# Reshaping a minibinder against a WYL domain-containing protein

The surface covered by the binder ran from a short helix, across a loop and onto neighboring strands of the target, a WYL domain-containing protein from *Hominiventricola filiformis*. It mixed hydrophobic side chains with polar groups and accessible backbone.

Target sequence, possibly a single domain of the protein: MAAYAKATFGLYQGNKEKVHIQFPNSMCGVFIDRFGKDITFRPVNAEYSECAVDVNVSPQFFGWIFSLGKNVKVTRPVSVVEQMRKAAEEFVENY

Starting binder, 92 residues: KKKKKKKKKKKEEKEEKEKMVQAFIAYFARSINRPAREEIDEIKKIYKEFRKFIKEQLEETEDEEERAYWLWARNMMPSLMREVLENFRRRQ

Modelled complex:
């Protein structure tokens, strides 16, 4: 009941995965607001940070990442990166 | 063996310093949504101490990877503090 209901009510939210997201340092508040204050940030370079967070990989997640702009990207796992790429390619084909 | 023991001790010191940076980041992140007048003065004081800590690490380190970490911490710090101060001004 609970597992099925969560999947159905979550609009087929997909599988829960730990993903790595890179973003400009100025956007750290966005990730704290979404995932809570206990997330850990790690350096990518002087101006970019990375976090690793548990998410339900779904079209809603992809849409949220896209809404943050071109400077935010999922980097791991490779399977999620490929799904992000495919989603973006399908949008391009519509236009 | 002497090289291994020195390398292990240096790794432990790096991990402890990184934990301190994460604790400061979490502190400022918590403070973004809660700055009262009394808290803002304490936050500014802790921010100055963190800046001093990072400056000392940059002056002491010769390792390129460790230096890159401290530069990242230095650049992250103003972003967090700016959000704290902006939220404080909005709630005045």
């Amino acid at each position: 009941m609970a597992a099925y209901a969560k999947a159905t009510f979550g609009l087929y939210q997909g599988n829960k995965e730990k993903v790595h997201i890179q973003f400009p340092n100025s956007m750290c508040g966005v990730f704290i607001d979404r995932f809570g204050k206990d997330i850990t940030f790690r350096p990518v370079n002087a101006e970019y940070s990375e976090c690793a967070v548990d998410v339900n990989v779904s079209p809603q997640f992809f849409g949220w990442i896209f809404s943050l702009g071109k400077n935010v990207k999922v980097t791991r796992p490779v399977s999620v990166v490929e799904q992000m790429r495919k989603a973006a390619e399908e949008f391009v084909e519509n236009y | 063996k002497k090289k291994k023991k020195k390398k292990k001790k240096k790794k432990e010191e790096k991990e402890e310093k990184e934990k301190m940076v994460q604790a400061f980041i979490a502190y400022f992140a918590r403070s973004i949504n809660r700055p009262a007048r009394e808290e803002i003065d304490e936050i500014k004081k802790i921010y100055k101490e963190f800046r001093k800590f990072i400056k000392e690490q940059l002056e002491e380190t010769e390792d390129e990877e460790e230096r890159a970490y401290w530069l990242w911490a230095r650049n992250m710090m103003p972003s967090l503090m700016r959000e704290v101060l902006e939220n404080f001004r909005r709630r005045q």

The binder met this surface with its first and third helices. Helix 1 lay against target Ile32, Lys37, Thr40 and Phe41, while helix 3 stretched from target Pro43 and Ala46 to Cys28 and Gly29. Each design carried one substitution and was compared with the reference, the best design up to that point. All structures and effects described here were computed, not measured experimentally.

## 1. Ser79Thr

Binder Ser79, on helix 3, only grazed target Asn25 and Ser26. With threonine in its place, predicted binding was essentially unchanged. The added methyl group let the side chain pack against both loop residues, apparently too little to matter.

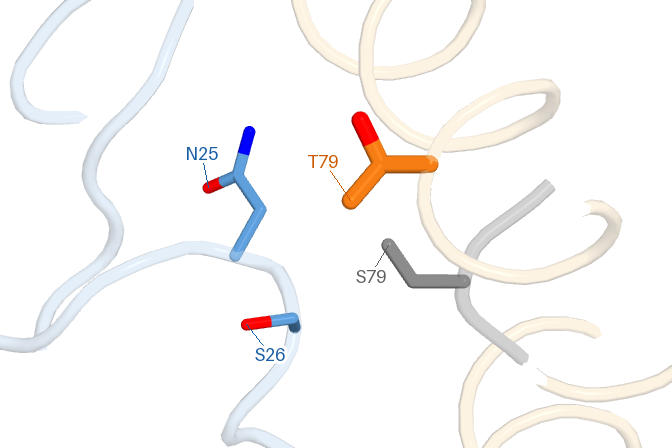
Ser79Thr beside target Asn25 and Ser26, with the old side chain gray, the new one orange and target residues blue. These views use one predicted model apiece and draw its polar contacts as dashes; the text goes by what most predictions agree on, which may be fewer bonds.

## 2. Trp72Asp

Binder Trp72, also on helix 3, rested on target Phe41, Arg42 and Pro43 and hydrogen-bonded to Ser49. Substituting aspartate weakened the modelled interaction, and the complex could not be placed reliably. A short, charged side chain probably could not cover the surface that the indole had occupied.

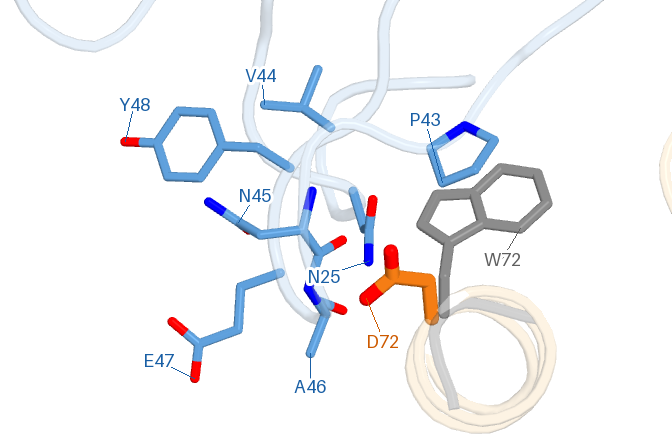
Trp72Asp laid onto the earlier pose, near target Asn25 and Pro43 through Tyr48.

## 3. Trp72Leu

Leucine then replaced the same tryptophan, with its packing on target Phe41 through Pro43 and its bond to Ser49. Predicted binding was reduced, and the pose was uncertain. Hydrophobicity alone seemed insufficient, since leucine offers neither a broad ring nor a hydrogen-bond donor.

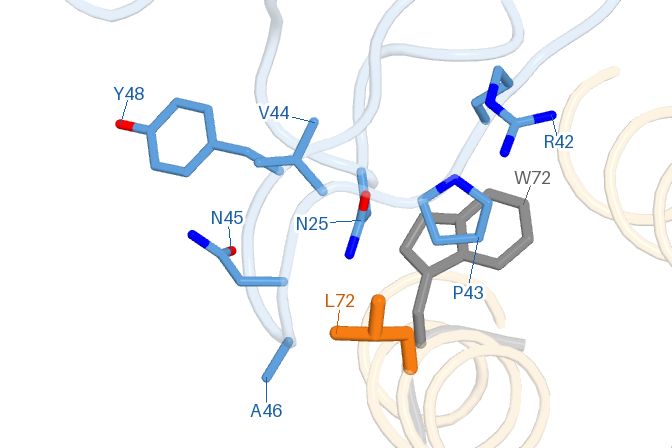
Trp72Leu with target Asn25, Arg42 through Ala46, and Tyr48.

## 4. Leu80Met

Binder Leu80 on helix 3 packed against Cys28 of the target helix. Exchanging it for methionine was computed to be neutral. The contact with Cys28 persisted, suggesting that a flexible hydrophobic chain of similar volume served equally well.

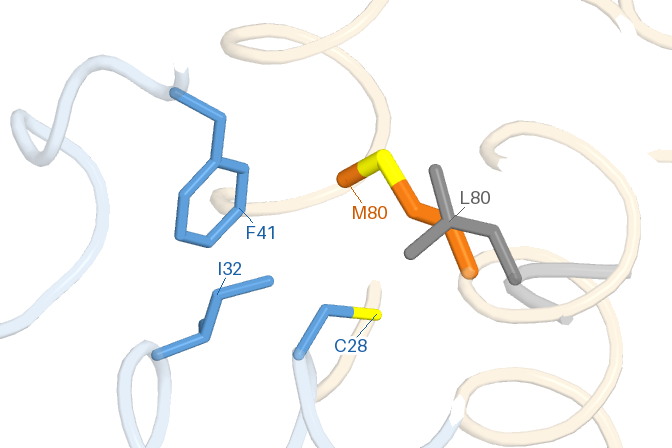
Leu80Met among target Cys28, Ile32 and Phe41.

## 5. Gln22Lys

On helix 1, binder Gln22 leaned on target Thr40 and hydrogen-bonded to the backbone of Phe41. Lysine left predicted binding about level, although the pose was too uncertain to show what the new side chain did. The starting design remained the reference.

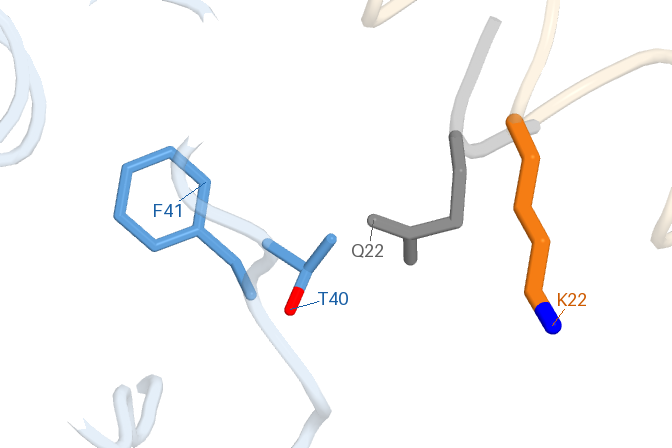
Gln22Lys next to target Thr40 and Phe41.

## 6. Ala68Ile

Binder Ala68, a helical turn before Trp72, had no consistent contact with the target. Changing it to isoleucine was expected to enhance affinity, and this design became the reference.

Ile68 reached target Asn45, binder Trp72 gained packing on Asn45 and Ala46, and binder Arg82 formed a hydrogen bond to the backbone of target Ser26. Meanwhile, binder Gln22, Ile25 and Ala29 lost their packing on target Thr40, Phe41 and Ile32, respectively. The larger side chain may have seated helix 3 more closely, at some cost to helix 1.

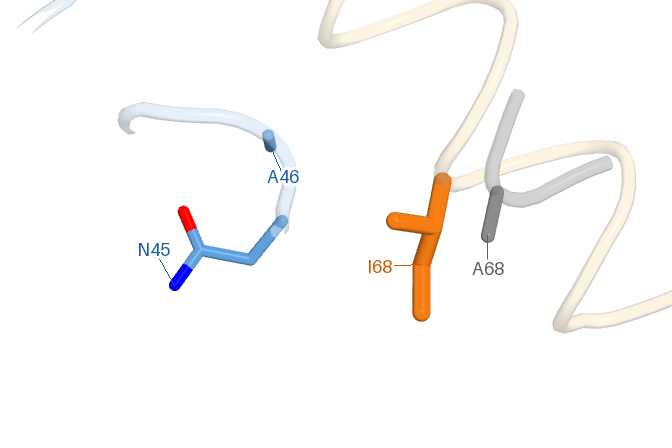
Ala68Ile beside target Asn45 and Ala46.

## 7. Arg82Asn

Binder Arg82 on helix 3, now bonded to the backbone of target Ser26, was replaced by asparagine. The modelled interaction hardly changed. The shorter residue made no lasting contact, while binder Ile25 and Ala29 recovered their packing on target Phe41 and Ile32. Either the hydrogen bond contributed little or the recovered contacts offset its loss.

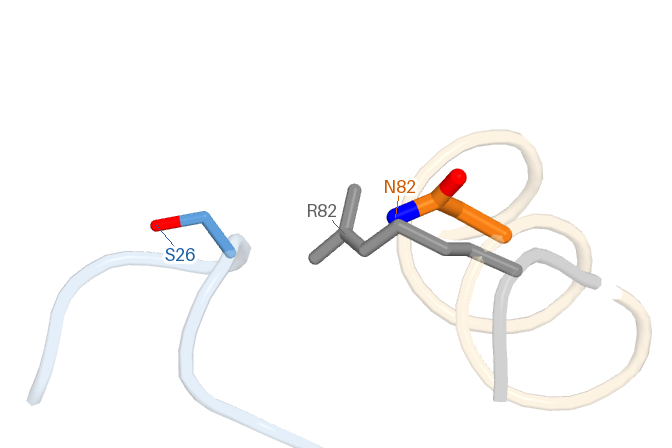
Arg82Asn near target Ser26.

## 8. Trp72Met

In the reference, binder Trp72 hydrogen-bonded to target Asn25 and Ser49 and packed on Phe41, Arg42, Pro43, Asn45 and Ala46. Methionine here made predicted binding much weaker, with no dependable pose. Its thin, flexible chain probably could not span this wide patch or replace the polar bonds.

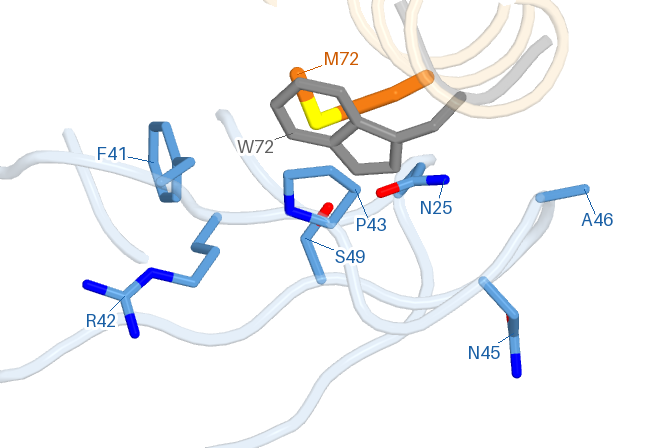
Trp72Met surrounded by target Asn25, Phe41 through Pro43, Asn45, Ala46 and Ser49.

## 9. Leu80Trp

Binder Leu80, still resting on target Cys28, was changed to tryptophan. The substitution was computed to be highly unfavorable, and the binder's placement became unclear. Since methionine had been tolerated, the likely problem was a bulky, rigid ring in a space suited to an aliphatic chain.

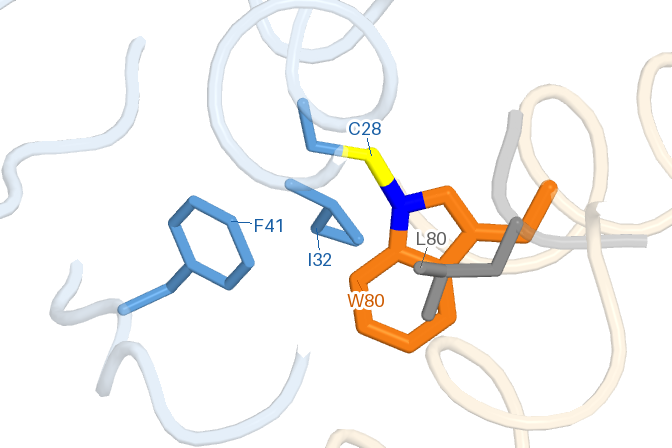
Leu80Trp with target Cys28, Ile32 and Phe41.

## 10. Ser79Asp

Binder Ser79 now hydrogen-bonded to the backbone of target Asn25 and packed against Ser26. Introducing aspartate was expected to reduce affinity, and no trustworthy pose emerged. Unlike serine or threonine, a carboxylate cannot donate a hydrogen bond, and its charge may have been costly to bury against this loop.

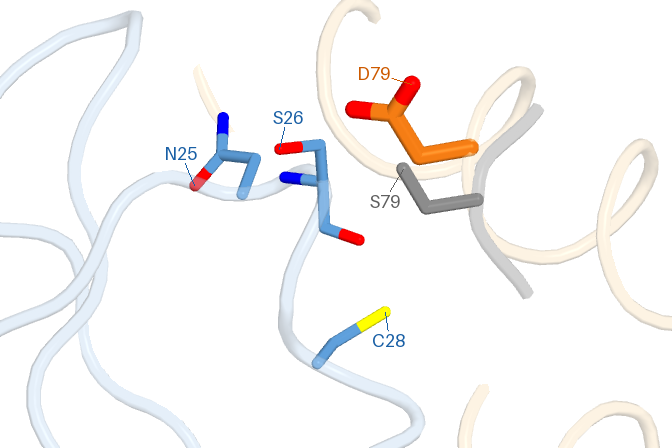
Ser79Asp beside target Asn25, Ser26 and Cys28.

## 11. Trp72Tyr

Tyrosine was substituted for binder Trp72, which bridged target Asn25 and Ser49 while lying across the stretch from Phe41 to Ala46. The modelled interaction became far weaker, and the binding geometry was unresolved. Even an aromatic residue with a donor did not suffice, which suggested that the indole's size and the position of its NH both mattered.

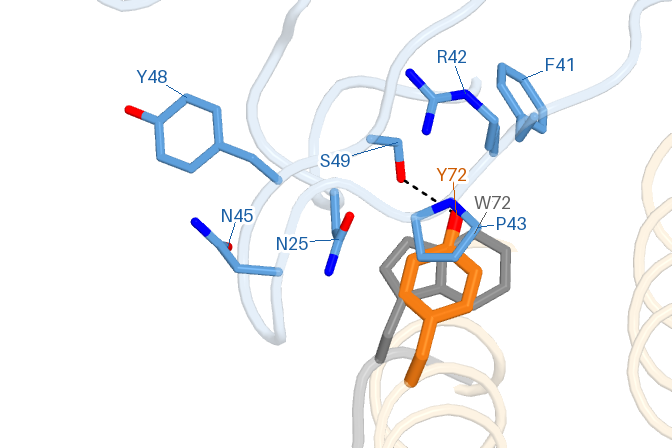
Trp72Tyr amid target Asn25, Phe41 through Pro43, Asn45, Tyr48 and Ser49.

## 12. Gln22Asn

Binder Gln22, which retained its hydrogen bond to the backbone of target Phe41, was shortened to asparagine. Predicted binding was weaker. Asn22 scarcely reached Phe41, and binder Ser79 also lost its bond to the backbone of target Asn25. Reach may have mattered more than the amide itself, as the long lysine had been neutral, albeit in an earlier reference and with an uncertain pose.

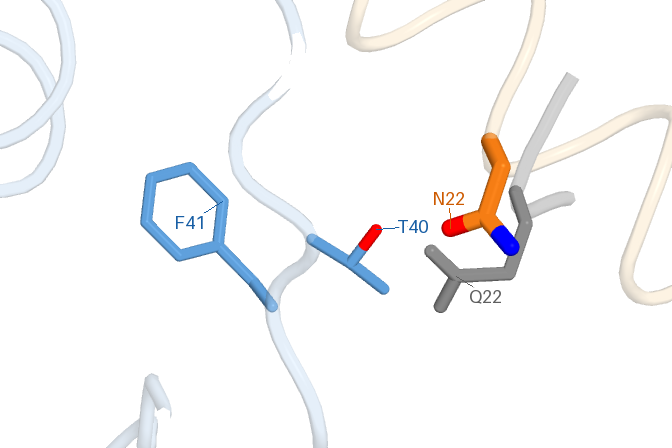
Gln22Asn next to target Thr40 and Phe41.

## 13. Leu71Met

Binder Leu71 on helix 3 just brushed target Ala46. Methionine made no appreciable difference to predicted binding. It did pack on Ala46, and binder Asn75 gained a hydrogen bond to target Glu47, but these contacts at the edge of the site apparently added little. The substitution was not kept.

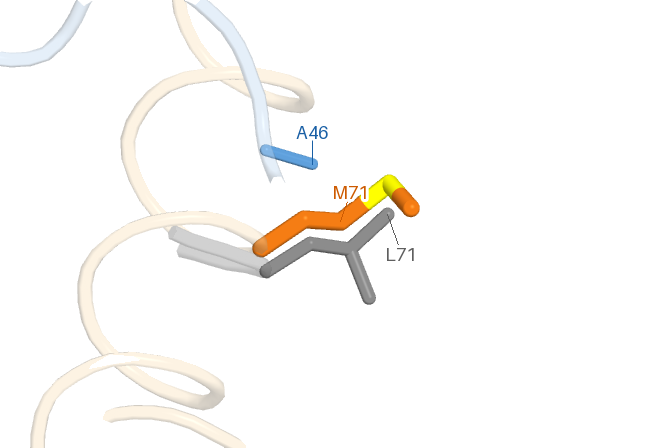
Leu71Met near target Ala46.

## 14. Asn33Leu

Binder Asn33 on helix 1 made no regular contact with the target. With leucine there, the modelled interaction grew stronger, and the design became the new reference, retaining Ile68.

Leu33 packed on target Ile32, Gly36 and Lys37, and binder Ile25 and Ala29 regained their contacts with target Phe41 and Ile32. A glycine flanked by isoleucine and the aliphatic stem of a lysine offers a fairly nonpolar ledge. Leucine probably covered it better than an amide could, steadying helix 1.

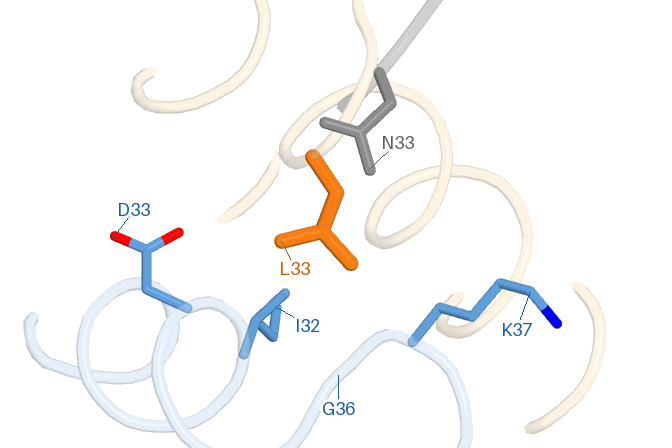
Asn33Leu with target Ile32, Asp33, Gly36 and Lys37.

## 15. Ser79Asn

Binder Ser79, hydrogen-bonded to the backbone of target Asn25, was changed to asparagine. Predicted binding improved greatly, and Asn79 joined Ile68 and Leu33 in the reference.

Asn79 packed against target Asn25 and Ser26. One turn away, binder Asn75 traded its bond to the backbone of target Ala46 for one to Asn25, and packed on both residues. The gain may have come from this rearranged polar network, because packing by threonine had not helped. The contrast with the similarly shaped aspartate pointed to a preference for a neutral amide.

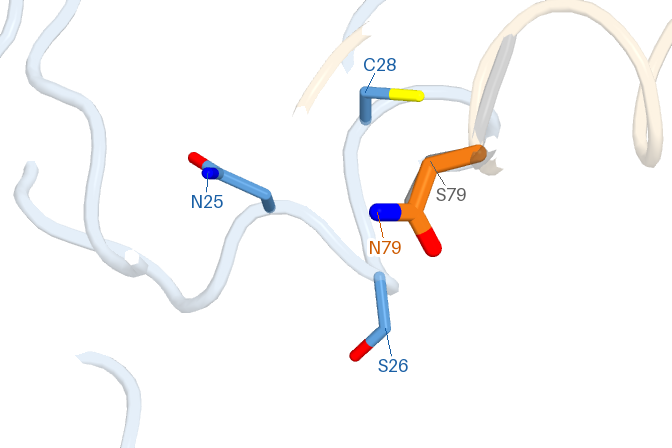
Ser79Asn beside target Asn25, Ser26 and Cys28.

## 16. Trp72Gln

Binder Trp72 still bonded to target Asn25 and Ser49 and covered Phe41 through Pro43, Asn45 and Ala46. Replacing it with glutamine was expected to reduce affinity sharply, and the model yielded no reliable arrangement. Glutamine could supply hydrogen bonds, but presumably not the broad packing that accompanied them.

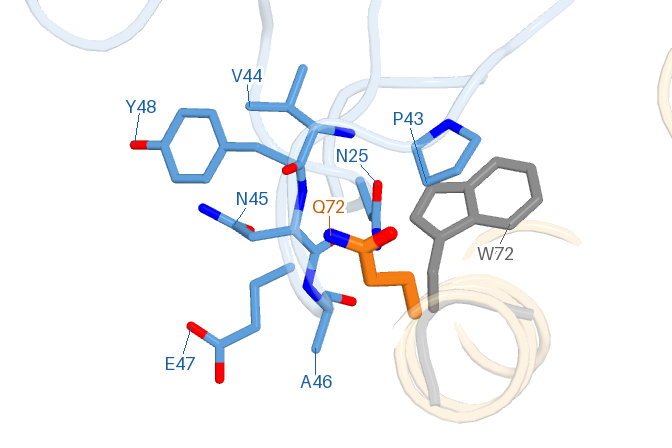
Trp72Gln laid onto the earlier pose, near target Asn25 and Pro43 through Tyr48.

## 17. Lys48Arg

Binder Lys48 on helix 2 had no persistent contact with the target. Arginine left predicted binding much the same and likewise stayed clear of the interface. Binder Gln22 lost its bond to the backbone of target Phe41, a distant change that the contacts did not explain.

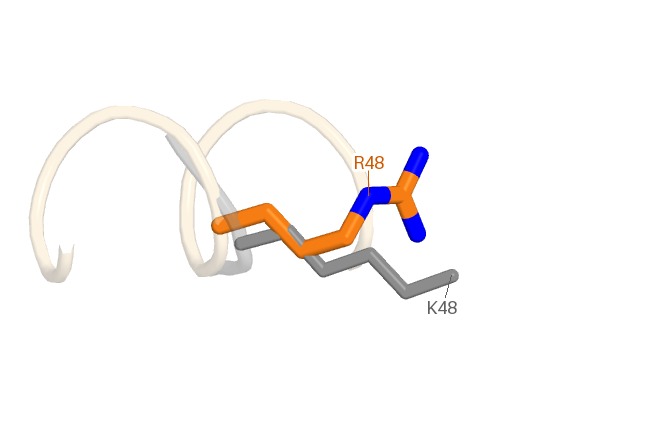
Lys48Arg, with no target residue close enough to draw.

## 18. Lys19Glu

Binder Lys19 on helix 1, which did not engage the target, was changed to glutamate. The charge reversal was computed to be neutral. Glu19 found no partner either, so charge at this position probably mattered little.

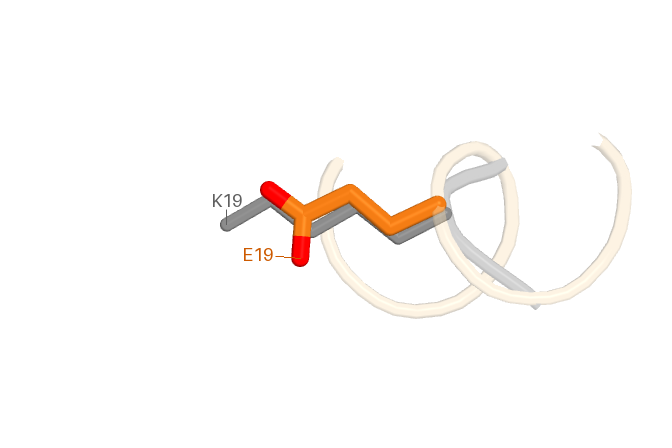
Lys19Glu, with no target residue within drawing range.

## 19. Asp63Gln

Binder Asp63 sat in a loop without steady target contact. On substitution with glutamine, the modelled interaction stayed about as strong. Gln63 also remained off the target, and although binder Ile68 picked up packing on target Asn45 again, the reference stood.

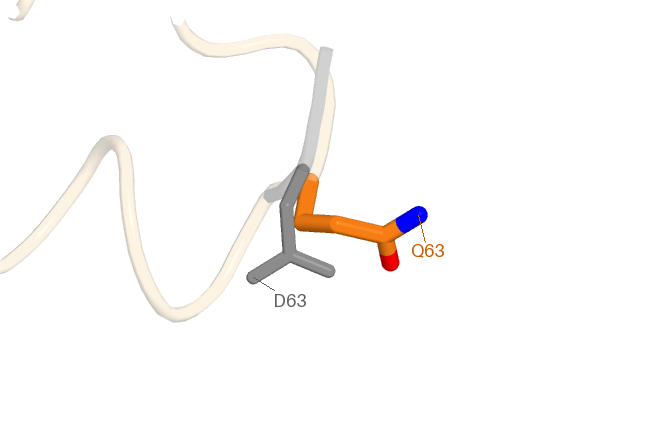
Asp63Gln, with no target residue near enough to show.

## The resulting design

The best design overall was design 15, combining Ala68Ile, Asn33Leu and Ser79Asn. Its predicted binding was far stronger than that of the starting binder, and its interface was modelled with confidence.

Final sequence: KKKKKKKKKKKEEKEEKEKMVQAFIAYFARSILRPAREEIDEIKKIYKEFRKFIKEQLEETEDEEERIYWLWARNMMPNLMREVLENFRRRQ

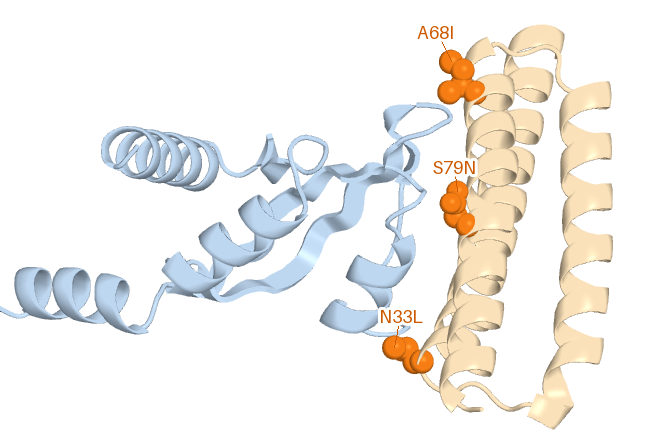
The final complex, with the target pale blue, the binder pale orange and the substituted side chains as orange spheres.

## What this target wants from a binder

Above all, the predictions favored tryptophan at binder position 72, packing across target Phe41 through Pro43, Asn45 and Ala46 and bonding to Asn25 and Ser49. Aspartate, leucine, methionine, tyrosine and glutamine all lowered predicted affinity. Nearby, they favored neutral asparagine at 79, working with binder Asn75 against the target's Asn25 and Ser26 loop. Isoleucine was preferred to alanine at 68, although its own contact with target Asn45 came and went.

Around the target helix, the models favored medium-sized hydrophobic residues: leucine at binder position 33 over target Ile32, Gly36 and Lys37, and leucine or methionine at 80 against Cys28. Binder Ile25 and Met76 packed on target Phe41 but were never varied. Position 22 appeared to need a side chain long enough to reach the Phe41 backbone.

The substitutions tried at binder positions 19, 48, 63, 71 and 82 made little computed difference. The predictions argued against giving up Trp72, shortening Gln22, putting a negative charge at 79 or crowding position 80 with a large ring.